User: The starting design is a nanobody against the calponin-homology domain of human Neuron navigator 2.

Target sequence: GFDTQIYTDWANHYLAKSGHKRLIRDLQQDVTDGVLLAQIIQVVANEKIEDINGCPKNRSQMIENIDACLNFLAAKGINIQGLSAEEIRNGNLKAILGLFFSLSRYKQ

Starting binder: QLQLVESGGGLVQAGGSMRLSCAASRNFRFLIMGWHRQAPGKQRELVAKIERDDINYADSVKGRFTISRDNTKNTVYLQMNSLKVEDTAVYYCAARLGRRSEAYWGQGTQVTVSS

In silico complex, binder last:
């Protein structure tokens, strides 16, 4: 929908500005392994997230990546209550948009 | 400002049961939560831990102790059955955000098992 395109364009602006060649093609699908999601958060926050697995081999490793992202946001004071790594891994659009809403507010 | 707060310790007779609880004051997604104990004059030792769905117990407590967690409340429990005098120790809650992260530790709760 409209919100999906807004967050896609917003995140791709940061990825492109930072020199990343991999951009979002499908927000709902591309963030589910946590690798691209971590890259987006790092460029928006200009800070590294520790313990990201760049080549996750199973669902558990993907969820660990997403939890690392959520914990990073929580450390910045963002309320992650109601955000579920499992739902983000499942590609639940509401959960993914909720995460991007929280991230965009942090950047402001 | 993250705090782990243990509760449930105290005095119990040998053969008895006791349940310990530990709650985190902040809503983090801990990868690992667990329990350690330290008896007088001994080194702190692992009792039980949960890492996602994987549970590990010290050999000395297998079959008698059960660890569980409630991820919605960042709470971990230790059910201790068939307690022995050698289970007497200060029990500490521990939690880690990742495998290589430093552990957060609680202040400890005394468990005393009398004969």

How does it sit on the target?

Advisor: It has no reliable placement. All structures and binding effects here come from a structure prediction model, not from laboratory tests. Residues are numbered sequentially along each chain, without an antibody scheme.

User: Is S101T, in the binder's CDR3, an upgrade or a downgrade for binding?

Advisor: Neither; predicted binding is equally poor. Threonine keeps the hydroxyl and adds a methyl, but neither version settles on the target. The starting design remains the parent.

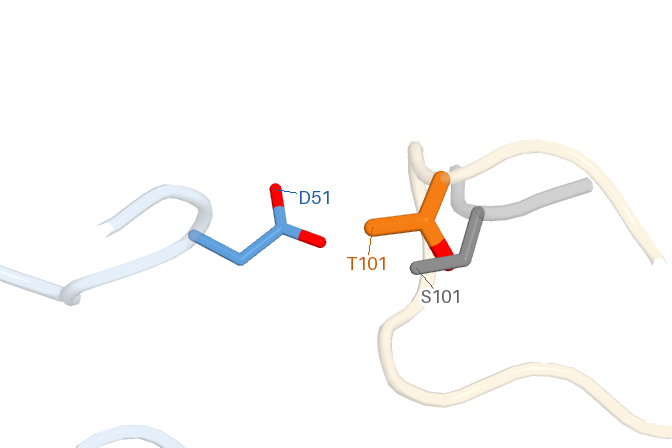
S101T near target D51, with the old side chain gray, the new one orange and target residues blue. Throughout, dashed lines are the polar contacts of just the one model drawn; the description keeps to bonds found in a majority of the models.

User: Does F28Y, in CDR1, leave binding as it is?

Advisor: Yes, the prediction is just as poor. Adding a hydroxyl to the ring yields no dependable pose, so the parent stays.

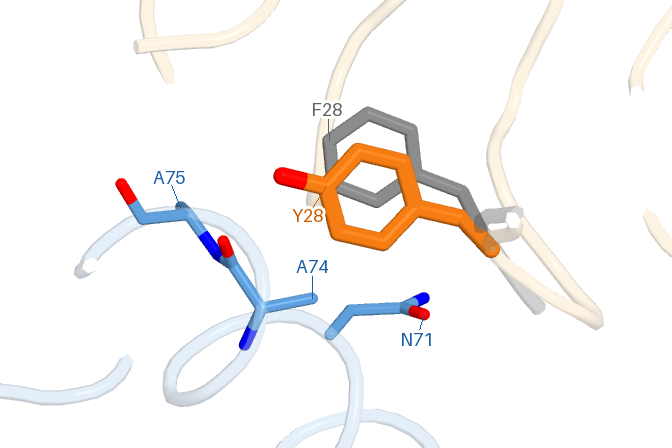
F28Y with target N71, A74 and A75.

User: Does the nanobody bind better with I32W, also in CDR1?

Advisor: Yes, it is predicted to bind far better, and this variant becomes the parent. A defined pose appears, with CDR1 against target helix residues E64, D67, N71 and A74 and loop residues I80, Q81 and L83. W32 itself makes no consistent target contact. Its bulky ring may shape CDR1, but that is an inference.

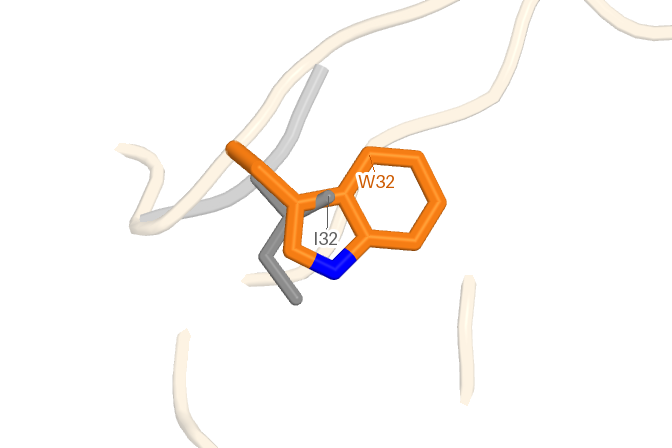
I32W, with no target residue near enough to draw.

User: Is A103P, in CDR3, an upgrade or a downgrade?

Advisor: Neither; a sideways move in predicted binding. Proline restricts the backbone, but neither residue engages the target steadily. A103 stays.

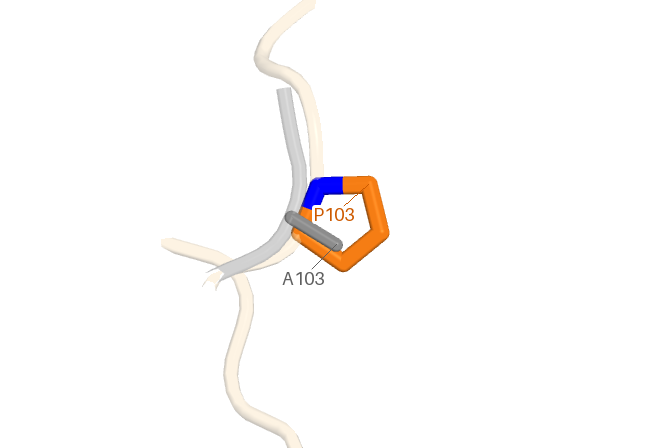
A103P, with no target residue within drawing range.

User: Does R29Y+R52S+R99Y, one mutation per CDR, leave binding intact?

Advisor: No, it severely impairs predicted binding and is dropped. In the parent, R29 lies against target D67 and I80, hydrogen-bonds to the backbone of I80 and L83, and bonds to N71 through its own backbone. Binder R52 grazes target S60 and I63, while binder R99 forms a salt bridge with target E64. The variant has no reliable pose. Losing positive charge beside an acidic surface may matter, but this variant cannot apportion blame.

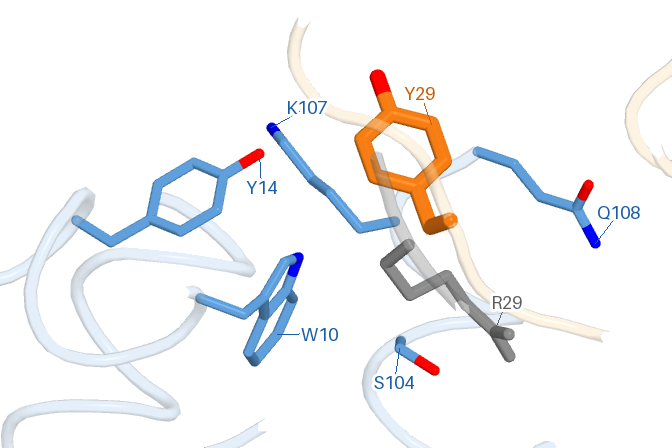
R29Y, with the old binder overlaid on the new pose, near target W10, Y14, S104, K107 and Q108.

User: Does the W32 parent bind better with S101T?

Advisor: No, about the same in the prediction. S101 brushes target D51. Threonine loses that touch while the backbone of binder R99 gains a hydrogen bond to D51, possibly an even trade. S101 stays.

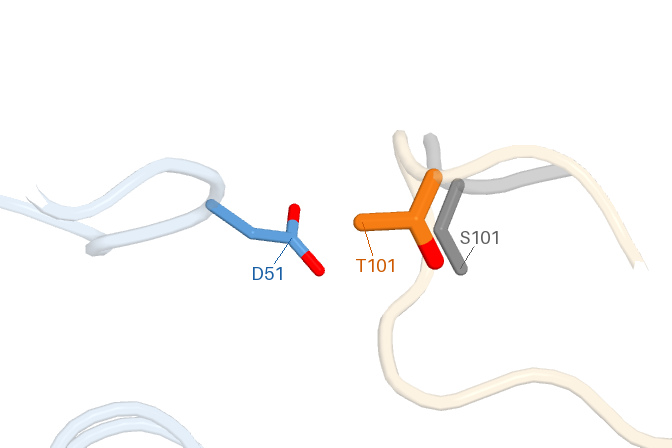
S101T beside target D51.

User: Is R29Y alone an upgrade or a downgrade?

Advisor: A large predicted downgrade, so it is dropped. Arginine's contacts with target D67, N71, I80 and L83 give way to an uncertain placement, even with binder R52 and R99 present. A flexible, positive side chain probably suits the space beside acidic D67 better than a large neutral ring.

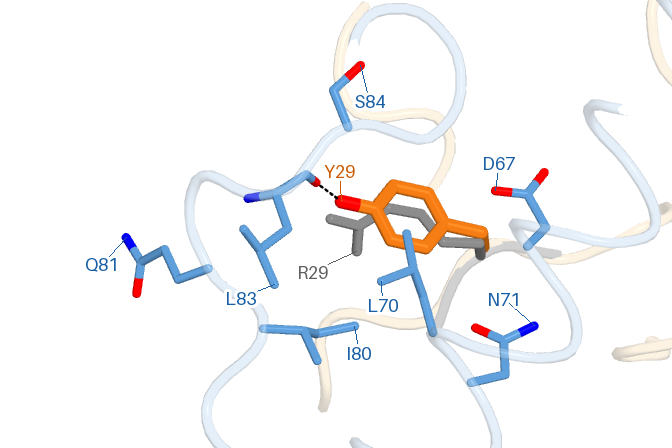
R29Y among target D67, L70, N71, I80 and L83.

User: Does N27S, in CDR1, leave binding intact?

Advisor: No, it impairs predicted binding. N27 hydrogen-bonds to target Q81, whereas the shorter serine only skims A74, I80 and Q81. Binder L31 also loses its packing against target E64. New contacts appear, from binder R29, R52 and T72 to target L70, E86 and Q81 respectively, but apparently do not compensate. The amide's reach seems useful, and N27 stays.

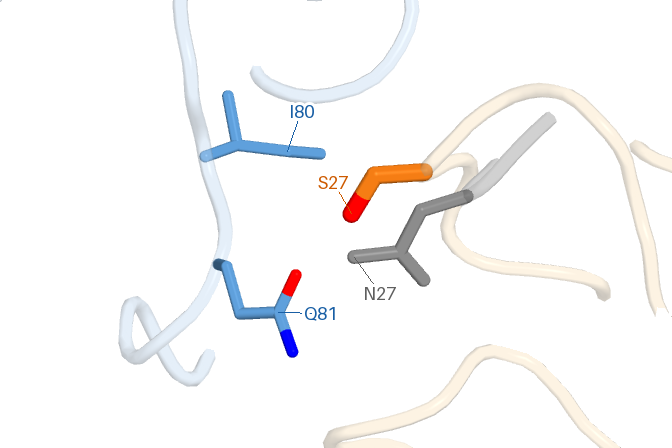
N27S beside target I80 and Q81.

User: Does the W32 parent bind better with F28Y?

Advisor: Yes, predicted binding is better, and this variant becomes the parent. F28 rests against target N71, A74 and A75; tyrosine keeps N71 and A74 and shows no new hydrogen bond, so the contacts do not explain the gain. The same mutation does nothing for the starting design, suggesting that it needs an established pose.

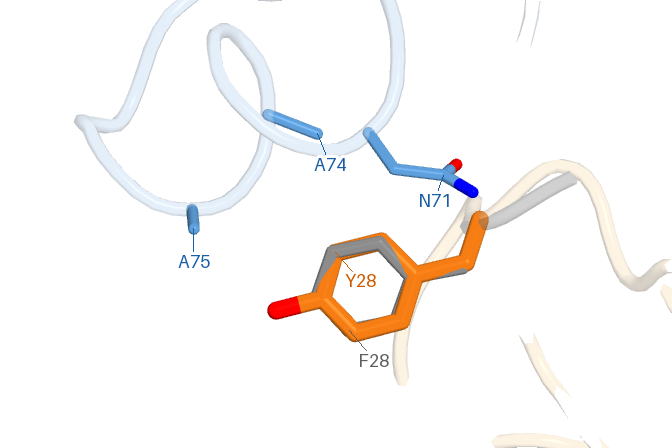
F28Y beside target N71, A74 and A75.

User: Is R29H+L31F+E102P, spanning CDR1 and CDR3, an upgrade or a downgrade?

Advisor: A predicted upgrade, and all three mutations pass into the parent. H29 keeps arginine's packing against target D67 and I80 and its backbone bond to N71, exchanging the hydrogen bonds to I80 and L83 for one to D67. F31, like leucine, lies against target E64, offering a broader, flatter face. Neither E102 nor P102 holds a target contact.

Elsewhere, binder S101 gains a hydrogen bond to target D51 as binder R100 loses its packing there, and binder E51 no longer sits near the like-charged target E64. Reduced repulsion could help, but no single mutation can take the credit.

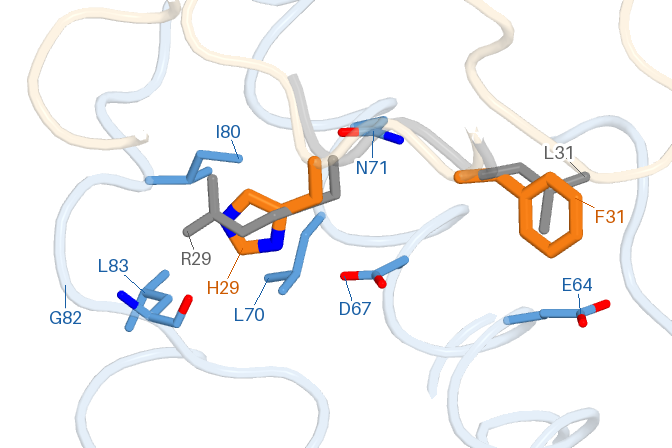
R29H+L31F with target E64, D67, N71, I80 and L83.

User: Does H29Q+F31H+R100T leave binding intact?

Advisor: No, modelled binding is far worse, and the parent stays. The variant loses its defined pose. It replaces the H29 ring at target D67 and I80, makes the ring against target E64 more polar, and removes a positive charge grazing target D51. Any of these could contribute.

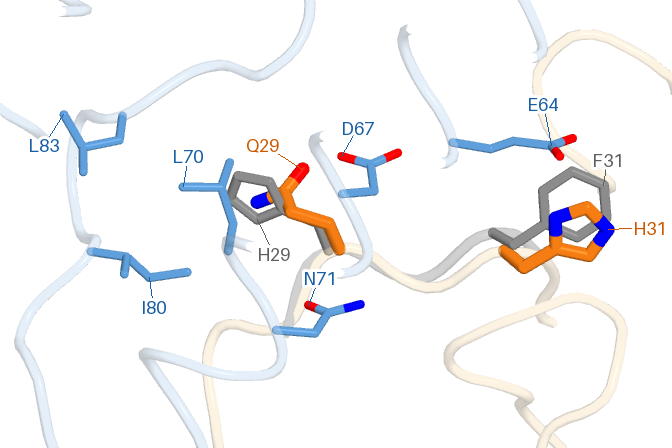
H29Q+F31H with target E64, D67, N71 and I80.

User: Does the nanobody bind better with E51V, in CDR2?

Advisor: No, predicted binding is about the same. Neither side chain contacts the target consistently. Binder E51 is already clear of target E64, so there may be little repulsion left to relieve. E51 stays.

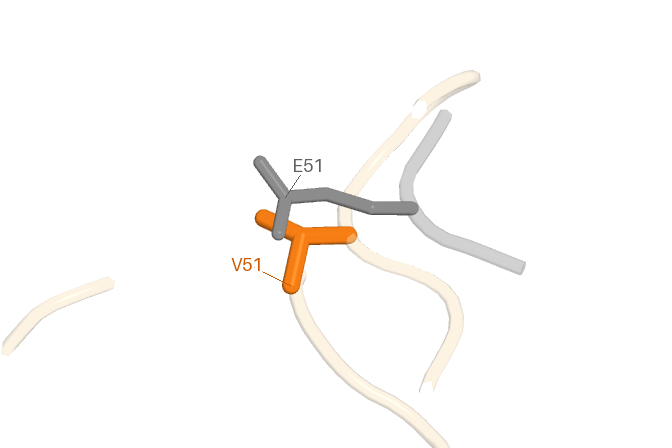
E51V, with no target residue close enough to show.

User: Is R26L, in CDR1, an upgrade or a downgrade?

Advisor: Neither; the prediction moves sideways. R26 hydrogen-bonds to the backbone of target A74, which leucine's side chain cannot do, while binder R52 gains packing against target S60. The bond seems dispensable or offset. R26 stays.

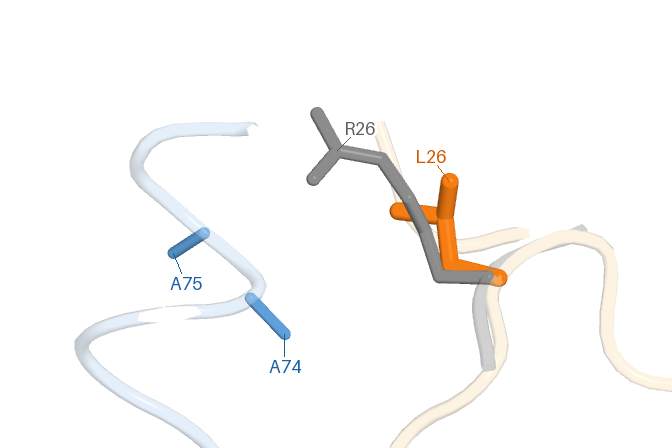
R26L near target A74 and A75.

User: Does N27S+F31Q+R52W leave binding intact?

Advisor: No, it greatly impairs predicted binding and is dropped. The amide bonding to target Q81 and the ring against target E64 are gone, a bulky indole replaces the arginine skimming target I63, and no trustworthy pose remains. N27S hurts on its own in an earlier parent, but its share here is unknown.

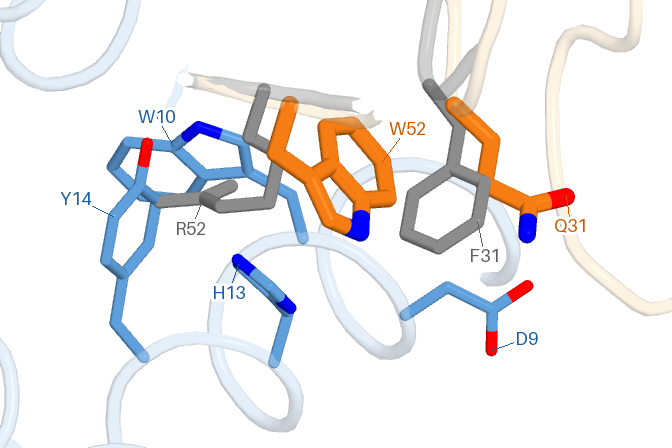
F31Q+R52W, with the old binder overlaid on the new pose, near target D9, W10, H13 and Y14.

User: Does the nanobody bind better with Y28F+H29Y+D53E?

Advisor: No, far worse in the prediction, so the parent stays. Placement becomes uncertain. Y28F reverses a favorable mutation against target N71, A74 and A75, and H29Y replaces the hydrogen-bond partner of target D67. Binder D53, in CDR2, has no regular contact to lose. The CDR1 mutations are likelier causes, though this variant isolates neither.

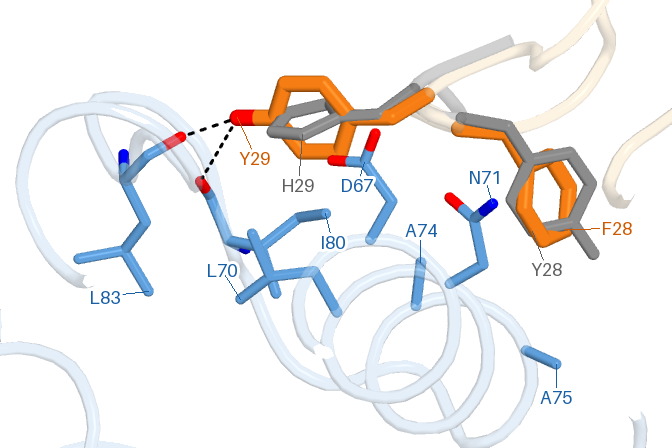
Y28F+H29Y with target D67, N71, A74, A75 and I80.

User: Does H29K leave binding intact?

Advisor: Yes, predicted binding is essentially untouched. Lysine keeps the packing against target D67 and I80 and the backbone bond to N71. It loses the hydrogen bond to D67 but reaches target L70 and bonds to the L83 backbone, while binder Y28 loses target A75. Positive charge near D67 may compensate. H29 stays.

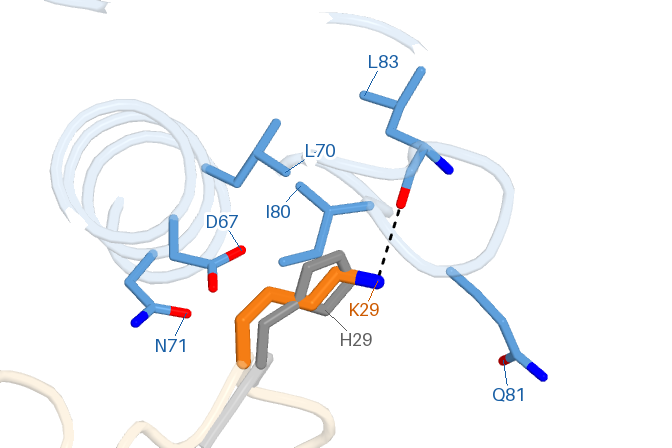
H29K among target D67, L70, N71, I80 and L83.

User: Does H29Y alone leave binding intact?

Advisor: No, it impairs predicted binding, and the parent stays. Tyrosine loses the hydrogen bond to target D67 and makes the same contacts as lysine, with binder Y28 again losing target A75. Binder R52 and R100 gain contacts with target S60 and D51 respectively. Contacts alone therefore do not explain why tyrosine fares worse; its bulk or lack of positive charge might.

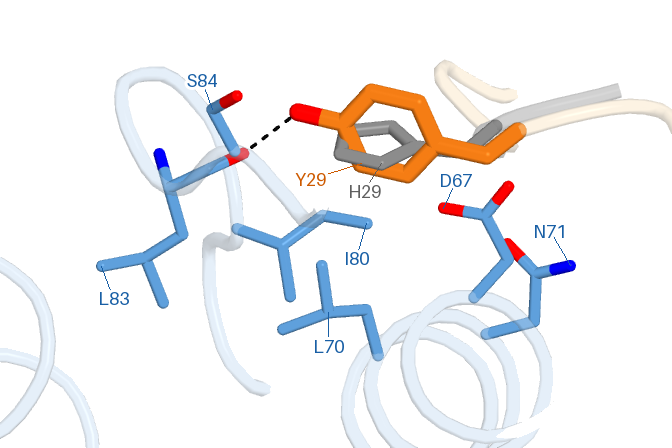
H29Y among target D67, L70, N71, I80 and L83.

User: Which design is best overall?

Advisor: F28Y+R29H+L31F+I32W+E102P. It is predicted to bind far better than the start, with moderate confidence in its interface.

Final binder: QLQLVESGGGLVQAGGSMRLSCAASRNYHFFWMGWHRQAPGKQRELVAKIERDDINYADSVKGRFTISRDNTKNTVYLQMNSLKVEDTAVYYCAARLGRRSPAYWGQGTQVTVSS

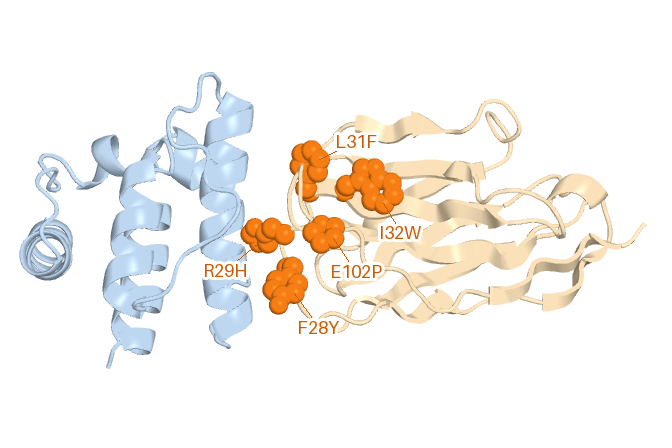
The final complex, with the target pale blue, the binder pale orange and side chains that differ from the start as orange spheres.

User: What does this target want from a binder?

Advisor: The predictions favor an interface carried by CDR1: an amide at 27 reaching target Q81, tyrosine at 28 against target N71, A74 and A75, and a hydrophobic residue at 31 against target E64. Position 29 favors a hydrogen-bond donor that can carry positive charge, whether histidine, lysine or arginine, beside target D67 and I80. Tryptophan at 32 is strongly favored despite lacking steady contact. In CDR3, R99 pairs with target E64 and S101 bonds to target D51, though neither is shown to be essential.

The substitutions tried at binder positions 26, 51 and 103 make little difference. The predictions disfavor tyrosine at 29, serine at 27, and combinations that make 31 polar while replacing another CDR1 contact residue.